# Editing an antibody against a sugar-phosphate isomerase

The starting design is an antibody Fv modelled on a bacterial sugar-phosphate isomerase of the RpiB/LacA/LacB family. Its heavy-chain loops lie along a target strand and the loop that follows, while its light-chain loops cover a neighbouring helix. However plausible they look, all structures and outcomes here are computed, not measured.

Target sequence: MIIAIGNDHHGFEQKRIIKEQLQLPHYTIEWLDAGSFSTERVDYPSYGIAVARALCKGQAQYGILLCGTGVGMAIVTNRFKGIYAALAWNEELAQKSKEDDNANILVIPSDYVTNEQVVSMITAWLSAPFKGGRYQDRITMIDKLGGAE

Starting design: VH: EVQLQESGPSLVKPSQTLSLTCSVTGDSITNNAWSWIRKFPGNKLEYMGYITYRGKTTYHPSLKSRISITRDTSKNQHYLQLSSVTTEDTATYYCANFFGTYWGEGTLVTVSA VL: DIVLTQSPATLSVTPGDSVSLSCRASQSVDFELHWYQQKSHESPRLLIKYTSFLESGIPSRFSGSGSGTDFTLSINSVETEDFGMYFCQQSYEFPFTFGGGTKLEIK

Folding the sequences together gives this model.
């Protein structure tokens, strides 16, 4: 599975931890790393754009974004058609975002999530199945909104 | 910190295969996708293609019959092969990561009889 | 393939001048237009991504604007280190393509 990953300076160290420690049974993880690549202060939107576009173009199946609160990353990525970015700050929210909403991007608020939590959150999210059925019907309603502008 | 370095022959005869190596230090090639770009005389740049960690490749359509990009994760290297070269393949060849953040120093390859 | 046309081909300026470099696409690339600098005997250096976002470590005198088919790189108060080649590149559609370049040179 190919995962696009991006961060601002707040998420730099947690990205390193994720790439070193994340392992999923029965999957080999491939990374498409958009940066940033240092702790130097950066503007987060370009990293969110890179990850969202990678998913839109089929270059990656899932995305991970890390920044301070995560709110801006969620805002920027959810502007892209076919992106369902979920801001999650614990394992249960990460799991439910996949089960209920078919989240294909997990946004991690690095200032509010410990280094110990981050791998378990991603594992729960990626291991969780989408429920489908009536949950897919709601996603379909969301998908129709882009034509209203 | 991440560094890319191209290596290979600087002179190749027409009809032969051009073979280049990109060596990556400071990061594992499993942590990104990697590209080959070339710059012709006269400053024209061409994006040749890229390879993912698992070896999935995407090639420029005009090169598809002649190009091969491969990798060796144990050596932390990826490779370019371009077959049936002509003098029009004379260029400086660069390796880079997919997003263009890191570039190698480039290597000039001259195709001449 | 999406063709990117850069103008002017050469721009001669004095340090301290402000300049604008143009990149025009043969079809819309949305905002997926990037700018690179290449000095003599160096590899390309990413300056600006997605039209207007400065890459880490790039001076604030560089800025980018545009959308769709028409894009501009601006340098406010050119410094001697800025002379060299400038290329635009699109990532909207594969194959990714580059413009022909603008040479920024000292007057």
């Amino acid at each position: 599975m190919i995962i696009a990953i991006g961060n601002d300076h707040h998420g730099f160290e947690q990205k390193r931890i994720i790439k070193e420690q994340l392992q999923l049974p029965h999957y080999t993880i491939e990374w498409l790393d958009a940066g940033s690549f240092s702790t130097e202060r950066v503007d987060y939107p370009s990293y969110g754009i890179a990850v969202a576009r990678a998913l839109c173009k089929g270059q990656a199946q899932y995305g991970i974004l890390l920044c301070g609160t995560g709110v801006g990353m969620a805002i920027v990525t959810n502007r892209f058609k076919g992106i369902y970015a979920a801001l999650a700050w614990n394992e249960e929210l990460a799991q439910k975002s996949k089960e209920d909403d078919n989240a294909n991007i997990l946004v991690i608020p690095s200032d509010y999530v410990t280094n110990e939590q981050v791998v378990s959150m991603i594992t729960a999210w990626l291991s969780a199945p989408f429920k489908g059925g009536r949950y897919q019907d709601r996603i379909t309603m969301i998908d129709k909104l882009g034509g209203a502008e | 910190e991440v560094q890319l370095q191209e290596s290979g022959p600087s002179l190749v005869k027409p009809s032969q295969t051009l073979s280049l190596t990109c060596s990556v230090t400071g990061d594992s090639i499993t942590n990104n996708a990697w590209s080959w770009i070339r710059k012709f005389p006269g400053n024209k740049l061409e994006y040749m293609g890229y390879i993912t960690y698992r070896g999935k490749t995407t090639y420029h359509p005009s090169l598809k019959s002649r190009i091969s990009i491969t990798r060796d994760t144990s050596k932390n290297q990826h490779y370019l092969q371009l077959s049936s070269v002509t003098t029009e393949d004379t260029a400086t060849y660069y390796c880079a990561n997919f997003f263009g953040t890191y570039w190698g120093e480039g290597t000039l390859v001259t195709v001449s009889a | 393939d999406i063709v990117l046309t850069q103008s002017p081909a050469t721009l001669s300026v004095t340090p301290g001048d402000s300049v604008s470099l143009s990149c025009r696409a043969s079809q819309s690339v949305d905002f997926e237009l990037h700018w690179y600098q290449q000095k003599s005997h160096e590899s390309p250096r990413l300056l600006i991504k997605y039209t207007s976002f400065l890459e880490s470590g790039i001076p604030s005198r560089f800025s980018g604007s545009g959308s769709g088919t028409d894009f501009t790189l601006s340098i406010n108060s050119v410094e001697t280190e800025d002379f060299g080649m400038y290329f635009c590149q699109q990532s909207y559609e594969f194959p990714f393509t580059f413009g022909g370049g603008t040479k920024l040179e000292i007057k």

Numbering runs sequentially along each chain, without an antibody numbering scheme.

## The heavy-chain loops along the target strand

Trial 1 puts asparagine in place of heavy-chain Thr52 and lysine in place of heavy-chain Arg54. The threonine hydrogen-bonds to target Glu30, while the arginine forms a salt bridge with it and rests on target Thr28. The pair likely leaves complex formation about unaffected, so the starting design remains the running best.

The asparagine only grazes the target, but the lysine makes a backbone hydrogen bond with target Glu30, and heavy-chain Arg71 takes over the salt bridge. These replacements may offset the losses.

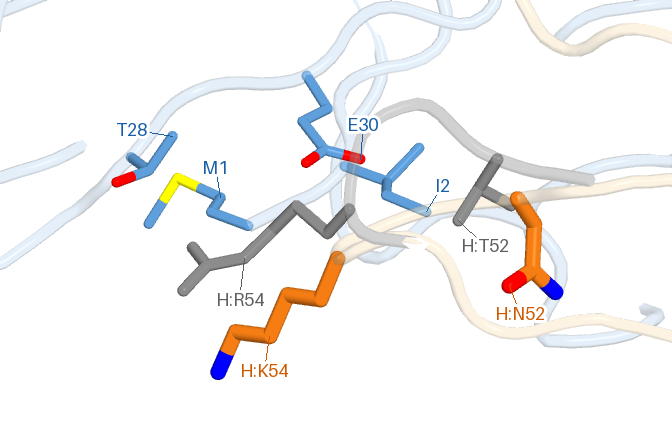
Lysine in place of heavy-chain Arg54 and asparagine in place of heavy-chain Thr52, near target Ile2, Thr28 and Glu30, with old side chains gray, new ones orange and target residues blue. These views use one predicted model apiece and draw its polar contacts as dashes; the text goes by what most predictions agree on, which may be fewer bonds.

Trial 2 tries histidine in place of heavy-chain Asn31, which touches target Lys19, and tyrosine in place of heavy-chain Phe99, which nestles against target Leu32, Asp33, Ala34 and Ala50. With these edits, the binder is predicted to bind more avidly, and both are carried forward.

The histidine adds a backbone hydrogen bond with target Lys19. The tyrosine keeps the ring's contacts and offers its hydroxyl to the backbone of target Ala50. Heavy-chain Ala33 also pairs backbone to backbone with target Trp31. Extra hydrogen bonds with packing intact probably explain the gain, though neither edit can claim it alone.

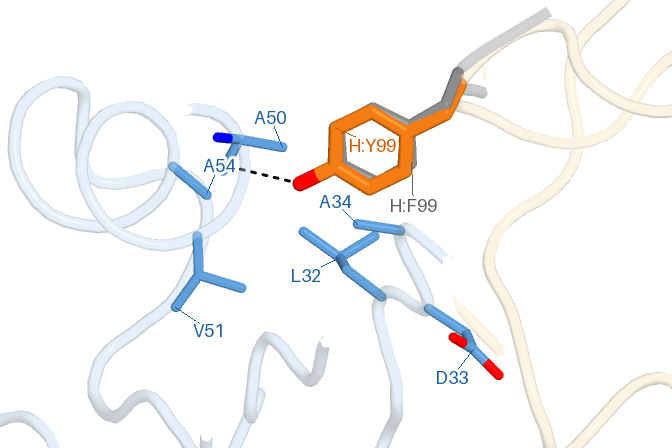
Tyrosine in place of heavy-chain Phe99, among target Leu32, Asp33, Ala34 and Ala50.

## Heavy-chain CDR3 between strand and helix

Trial 3 puts histidine in place of heavy-chain Asn97, which brushes target Asp33 and Phe37, and methionine in place of heavy-chain Tyr99, which spans strand and helix. This likely disfavors complex formation strongly, and the running best stands. No reliable pose emerges, so the cause is a guess: flexible methionine may be a poor substitute for a flat ring.

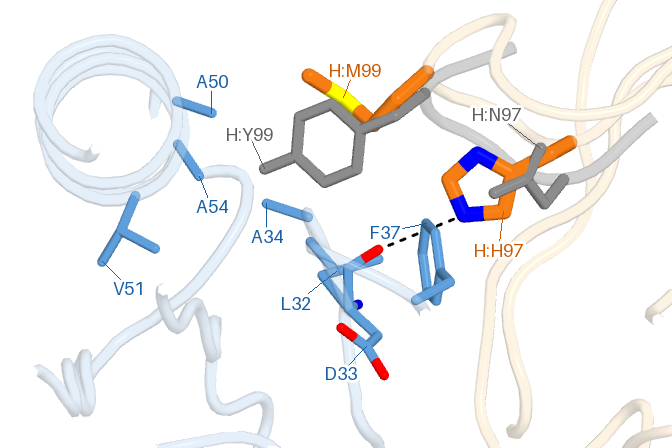
Methionine in place of heavy-chain Tyr99 and histidine in place of heavy-chain Asn97, near target Asp33, Phe37 and Ala50.

Trial 4 restores asparagine in place of heavy-chain His31, the partner of target Lys19, and puts serine in place of heavy-chain Tyr99, the partner of target Ala50. What this variant does to predicted binding is reduce it sharply, and it is dropped. Its placement is uncertain, but serine seems too short to reach where tyrosine's hydroxyl does.

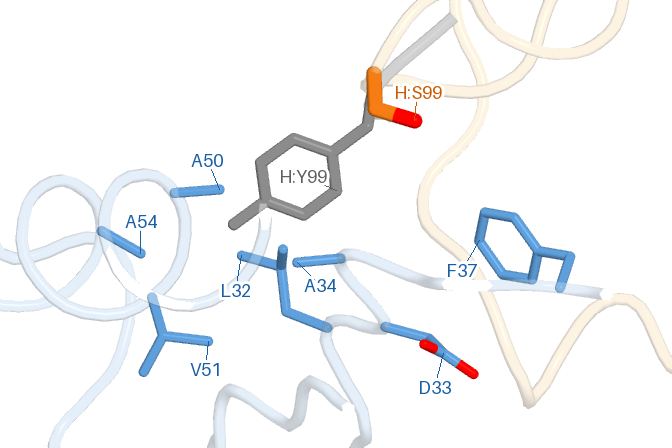
Serine in place of heavy-chain Tyr99, near target Leu32, Ala34 and Ala50.

Trial 5 introduces serine in place of heavy-chain Asn32, which hydrogen-bonds to the backbone of target Asp33, and leucine in place of heavy-chain Tyr99, which leans on that same aspartate. Predicted binding is far worse than that of the running best, so neither edit stays. There is no dependable structure to inspect, though greasy bulk alone may not replace the ring.

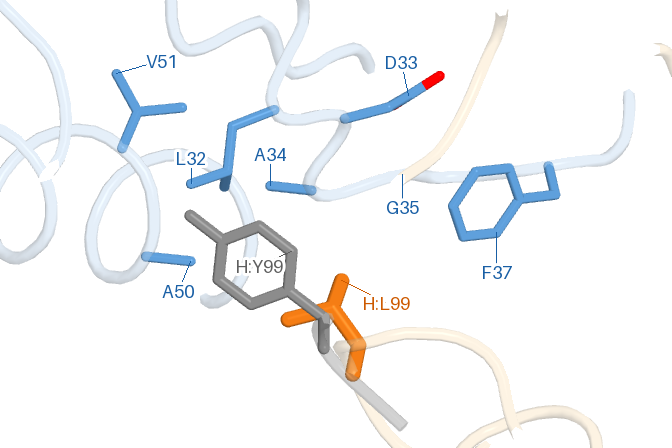
Leucine in place of heavy-chain Tyr99, near target Leu32, Asp33 and Ala50.

Trial 6 combines serine in place of heavy-chain Tyr99, between strand and helix, with glutamate in place of heavy-chain Thr101, which lies against target Phe37. The combination likely disfavors complex formation heavily and is discarded. The contacts cannot be read with confidence; losing the ring and setting a charge beside a phenylalanine could both hurt.

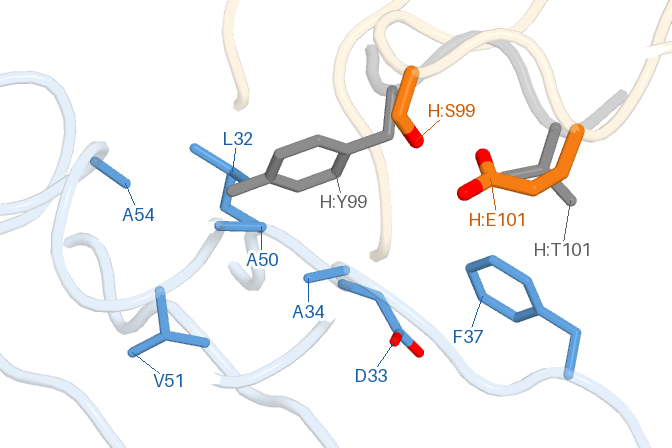
Serine in place of heavy-chain Tyr99 and glutamate in place of heavy-chain Thr101, near target Leu32, Phe37 and Ala50.

## The rim and the charged helix face

Trial 7 puts arginine in place of heavy-chain Lys56, which skims target Ile2, and leucine in place of light-chain Phe94, which has no lasting target contact. With these edits, the binder is expected to bind more avidly, and it becomes the running best. The longer arginine settles against target Ile2, while the leucine makes no steady contact. That packing may be the benefit, but an indirect effect of leucine remains possible.

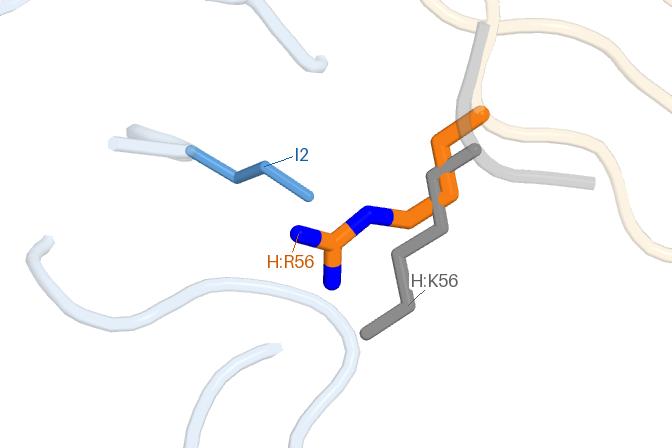
Arginine in place of heavy-chain Lys56, beside target Ile2.

Trial 8 tries leucine in place of heavy-chain Ala33, whose backbone pairs with target Trp31, and alanine in place of light-chain Glu32, which forms salt bridges with target Arg53 and Lys57. The prediction: binding far down against the running best, which stays. No trustworthy pose results. Alanine cannot pair with the helix's positive charges, and leucine might crowd the strand.

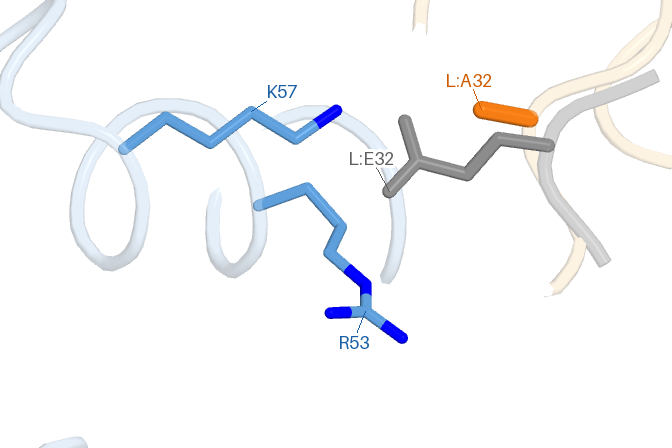
Alanine in place of light-chain Glu32, overlaid on the earlier design's pose beside target Arg53 and Lys57.

Trial 9 puts arginine in place of heavy-chain Tyr99, which covers target Leu32 and Ala50, and serine in place of light-chain Asp30, a salt-bridge partner of target Arg53. The variant's computed effect is to reduce binding greatly, and it is set aside. Its pose is unresolved, and either the missing ring or the missing negative charge could be responsible.

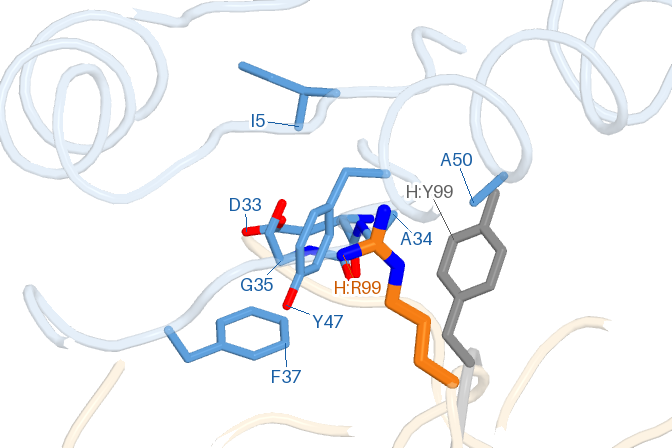
Arginine in place of heavy-chain Tyr99, overlaid on the earlier design's pose near target Asp33, Ala34 and Ala50.

## Around target Leu32, Asp33 and Gln59

Trial 10 makes one edit, leucine in place of heavy-chain Phe98, which presses on target Leu32. Modelled binding is far worse than that of the running best, so phenylalanine stays.

The leucine has no stable hold on the target, and the damage spreads. Heavy-chain Tyr99 and Asn32 lose packing with target Leu32 and Asp33 respectively, and heavy-chain Ala33 loses its backbone bond. The ring apparently braces its neighbours.

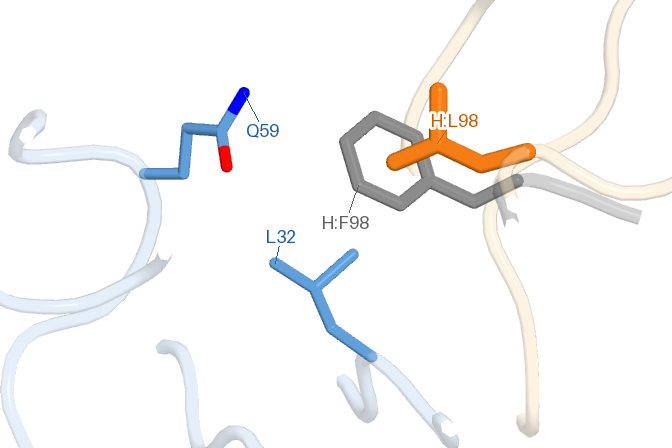
Leucine in place of heavy-chain Phe98, near target Leu32 and Gln59.

Trial 11 puts aspartate in place of heavy-chain Asn32, which touches target Asp33 and hydrogen-bonds to its backbone. The edit likely favors complex formation and is carried forward. Aspartate keeps both contacts, while light-chain Tyr92 loses a backbone hydrogen bond with target Lys57. The contacts do not explain this gain.

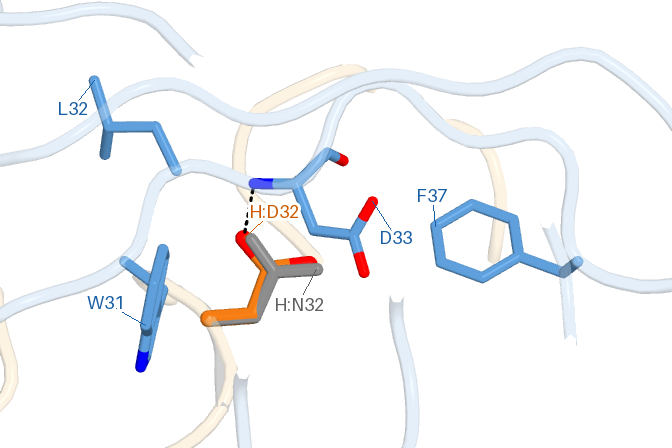
Aspartate in place of heavy-chain Asn32, near target Trp31, Leu32, Asp33 and Phe37.

Trial 12 tries leucine in place of heavy-chain Gly100, which has no steady target partner, and tyrosine in place of light-chain Phe96, which just reaches target Gln59. With both, the binder is predicted to bind more avidly, making this the running best.

The new hydroxyl hydrogen-bonds to target Gln59, a plausible source of the gain, although the leucine could shape its loop without engaging the target. The improvement comes despite heavy-chain Asp32 now sitting close to the like charge of target Asp33.

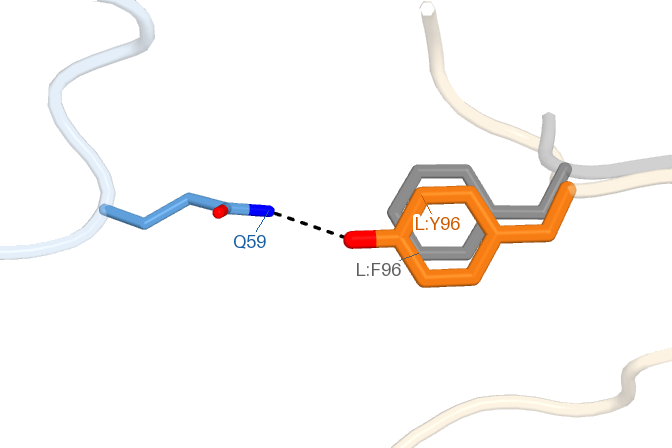
Tyrosine in place of light-chain Phe96, beside target Gln59.

## Along the helix at target Ala50 and Arg53

Trial 13 puts arginine in place of heavy-chain Tyr99, this time alone, removing the ring that meets target Leu32, Asp33, Ala34 and Ala50. The prediction: binding down against the running best, so tyrosine stays. Arginine preserves the packing and hydrogen bond at target Ala50 but gives up the rest. Despite new hydrogen bonds elsewhere, the ring's broad packing seems hard to replace.

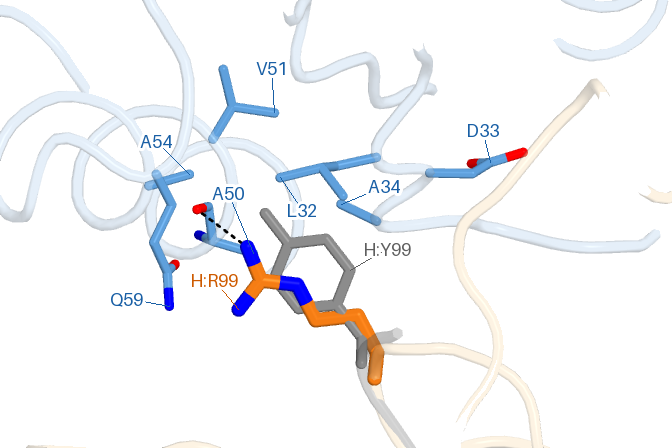
Arginine in place of heavy-chain Tyr99, among target Leu32, Asp33, Ala34 and Ala50.

Trial 14 introduces tryptophan in place of light-chain Glu32, the charge partner of target Arg53 and Lys57, and histidine in place of light-chain Ser56, which hydrogen-bonds to target Glu40. What the variant does to predicted binding is reduce it, and neither edit is kept.

The histidine touches target Glu40 and Val42 and bonds to the backbone of target Arg41. The tryptophan covers target Ile49, Arg53 and Phe80, but light-chain Phe31 loses the first two, and the salt bridges from light-chain positions 30 and 32 vanish. The new packing probably fails to repay the lost charge pairing.

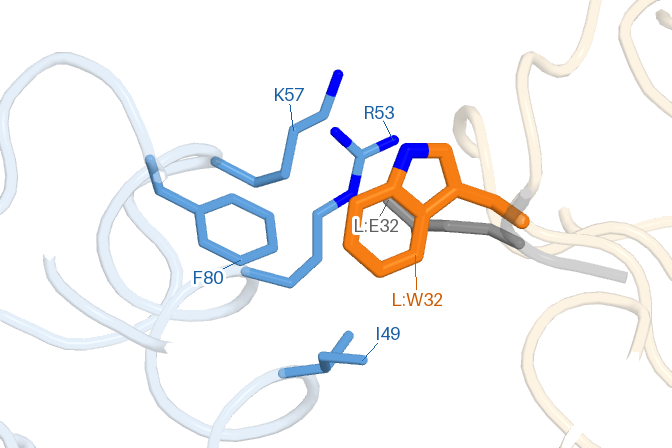
Tryptophan in place of light-chain Glu32, near target Ile49, Arg53, Lys57 and Phe80.

## The whole interface

The overall best is the design from trial 12, with a confidently modelled interface and far better predicted binding than the start. It carries heavy-chain His31, Asp32, Arg56, Tyr99 and Leu100, plus light-chain Leu94 and Tyr96.

Final design: VH: EVQLQESGPSLVKPSQTLSLTCSVTGDSITHDAWSWIRKFPGNKLEYMGYITYRGRTTYHPSLKSRISITRDTSKNQHYLQLSSVTTEDTATYYCANFYLTYWGEGTLVTVSA VL: DIVLTQSPATLSVTPGDSVSLSCRASQSVDFELHWYQQKSHESPRLLIKYTSFLESGIPSRFSGSGSGTDFTLSINSVETEDFGMYFCQQSYELPYTFGGGTKLEIK

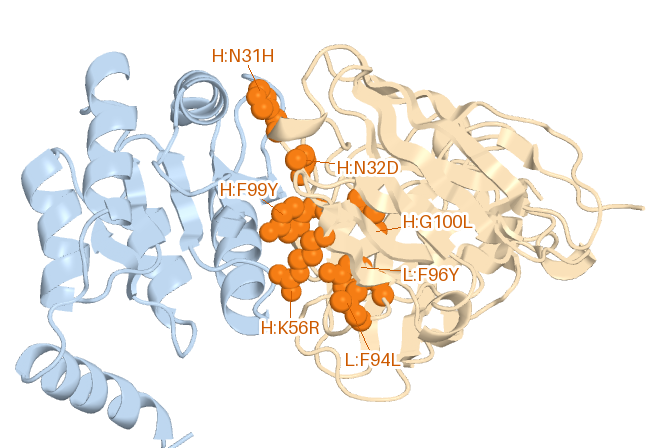
The final complex, with the target pale blue, the binder pale orange and side chains that differ from the start as orange spheres.

The predictions favor an aromatic centre, with heavy-chain Phe98 on target Leu32 and heavy-chain Tyr99 linking strand to helix. Along the strand they favor aspartate at heavy-chain position 32 and backbone pairing by heavy-chain Ala33. On the helix they appear to prefer acidic light-chain residues at 30 and 32, facing the positive patch of target Arg53 and Lys57. Heavy-chain His31 and Arg56 and light-chain Tyr96 add hydrogen bonds or packing, though each arrives with a second edit.

The clearest things to avoid are non-aromatic replacements at heavy-chain positions 98 and 99. Paired edits also argue against giving up the light-chain salt bridges, even in exchange for more packing.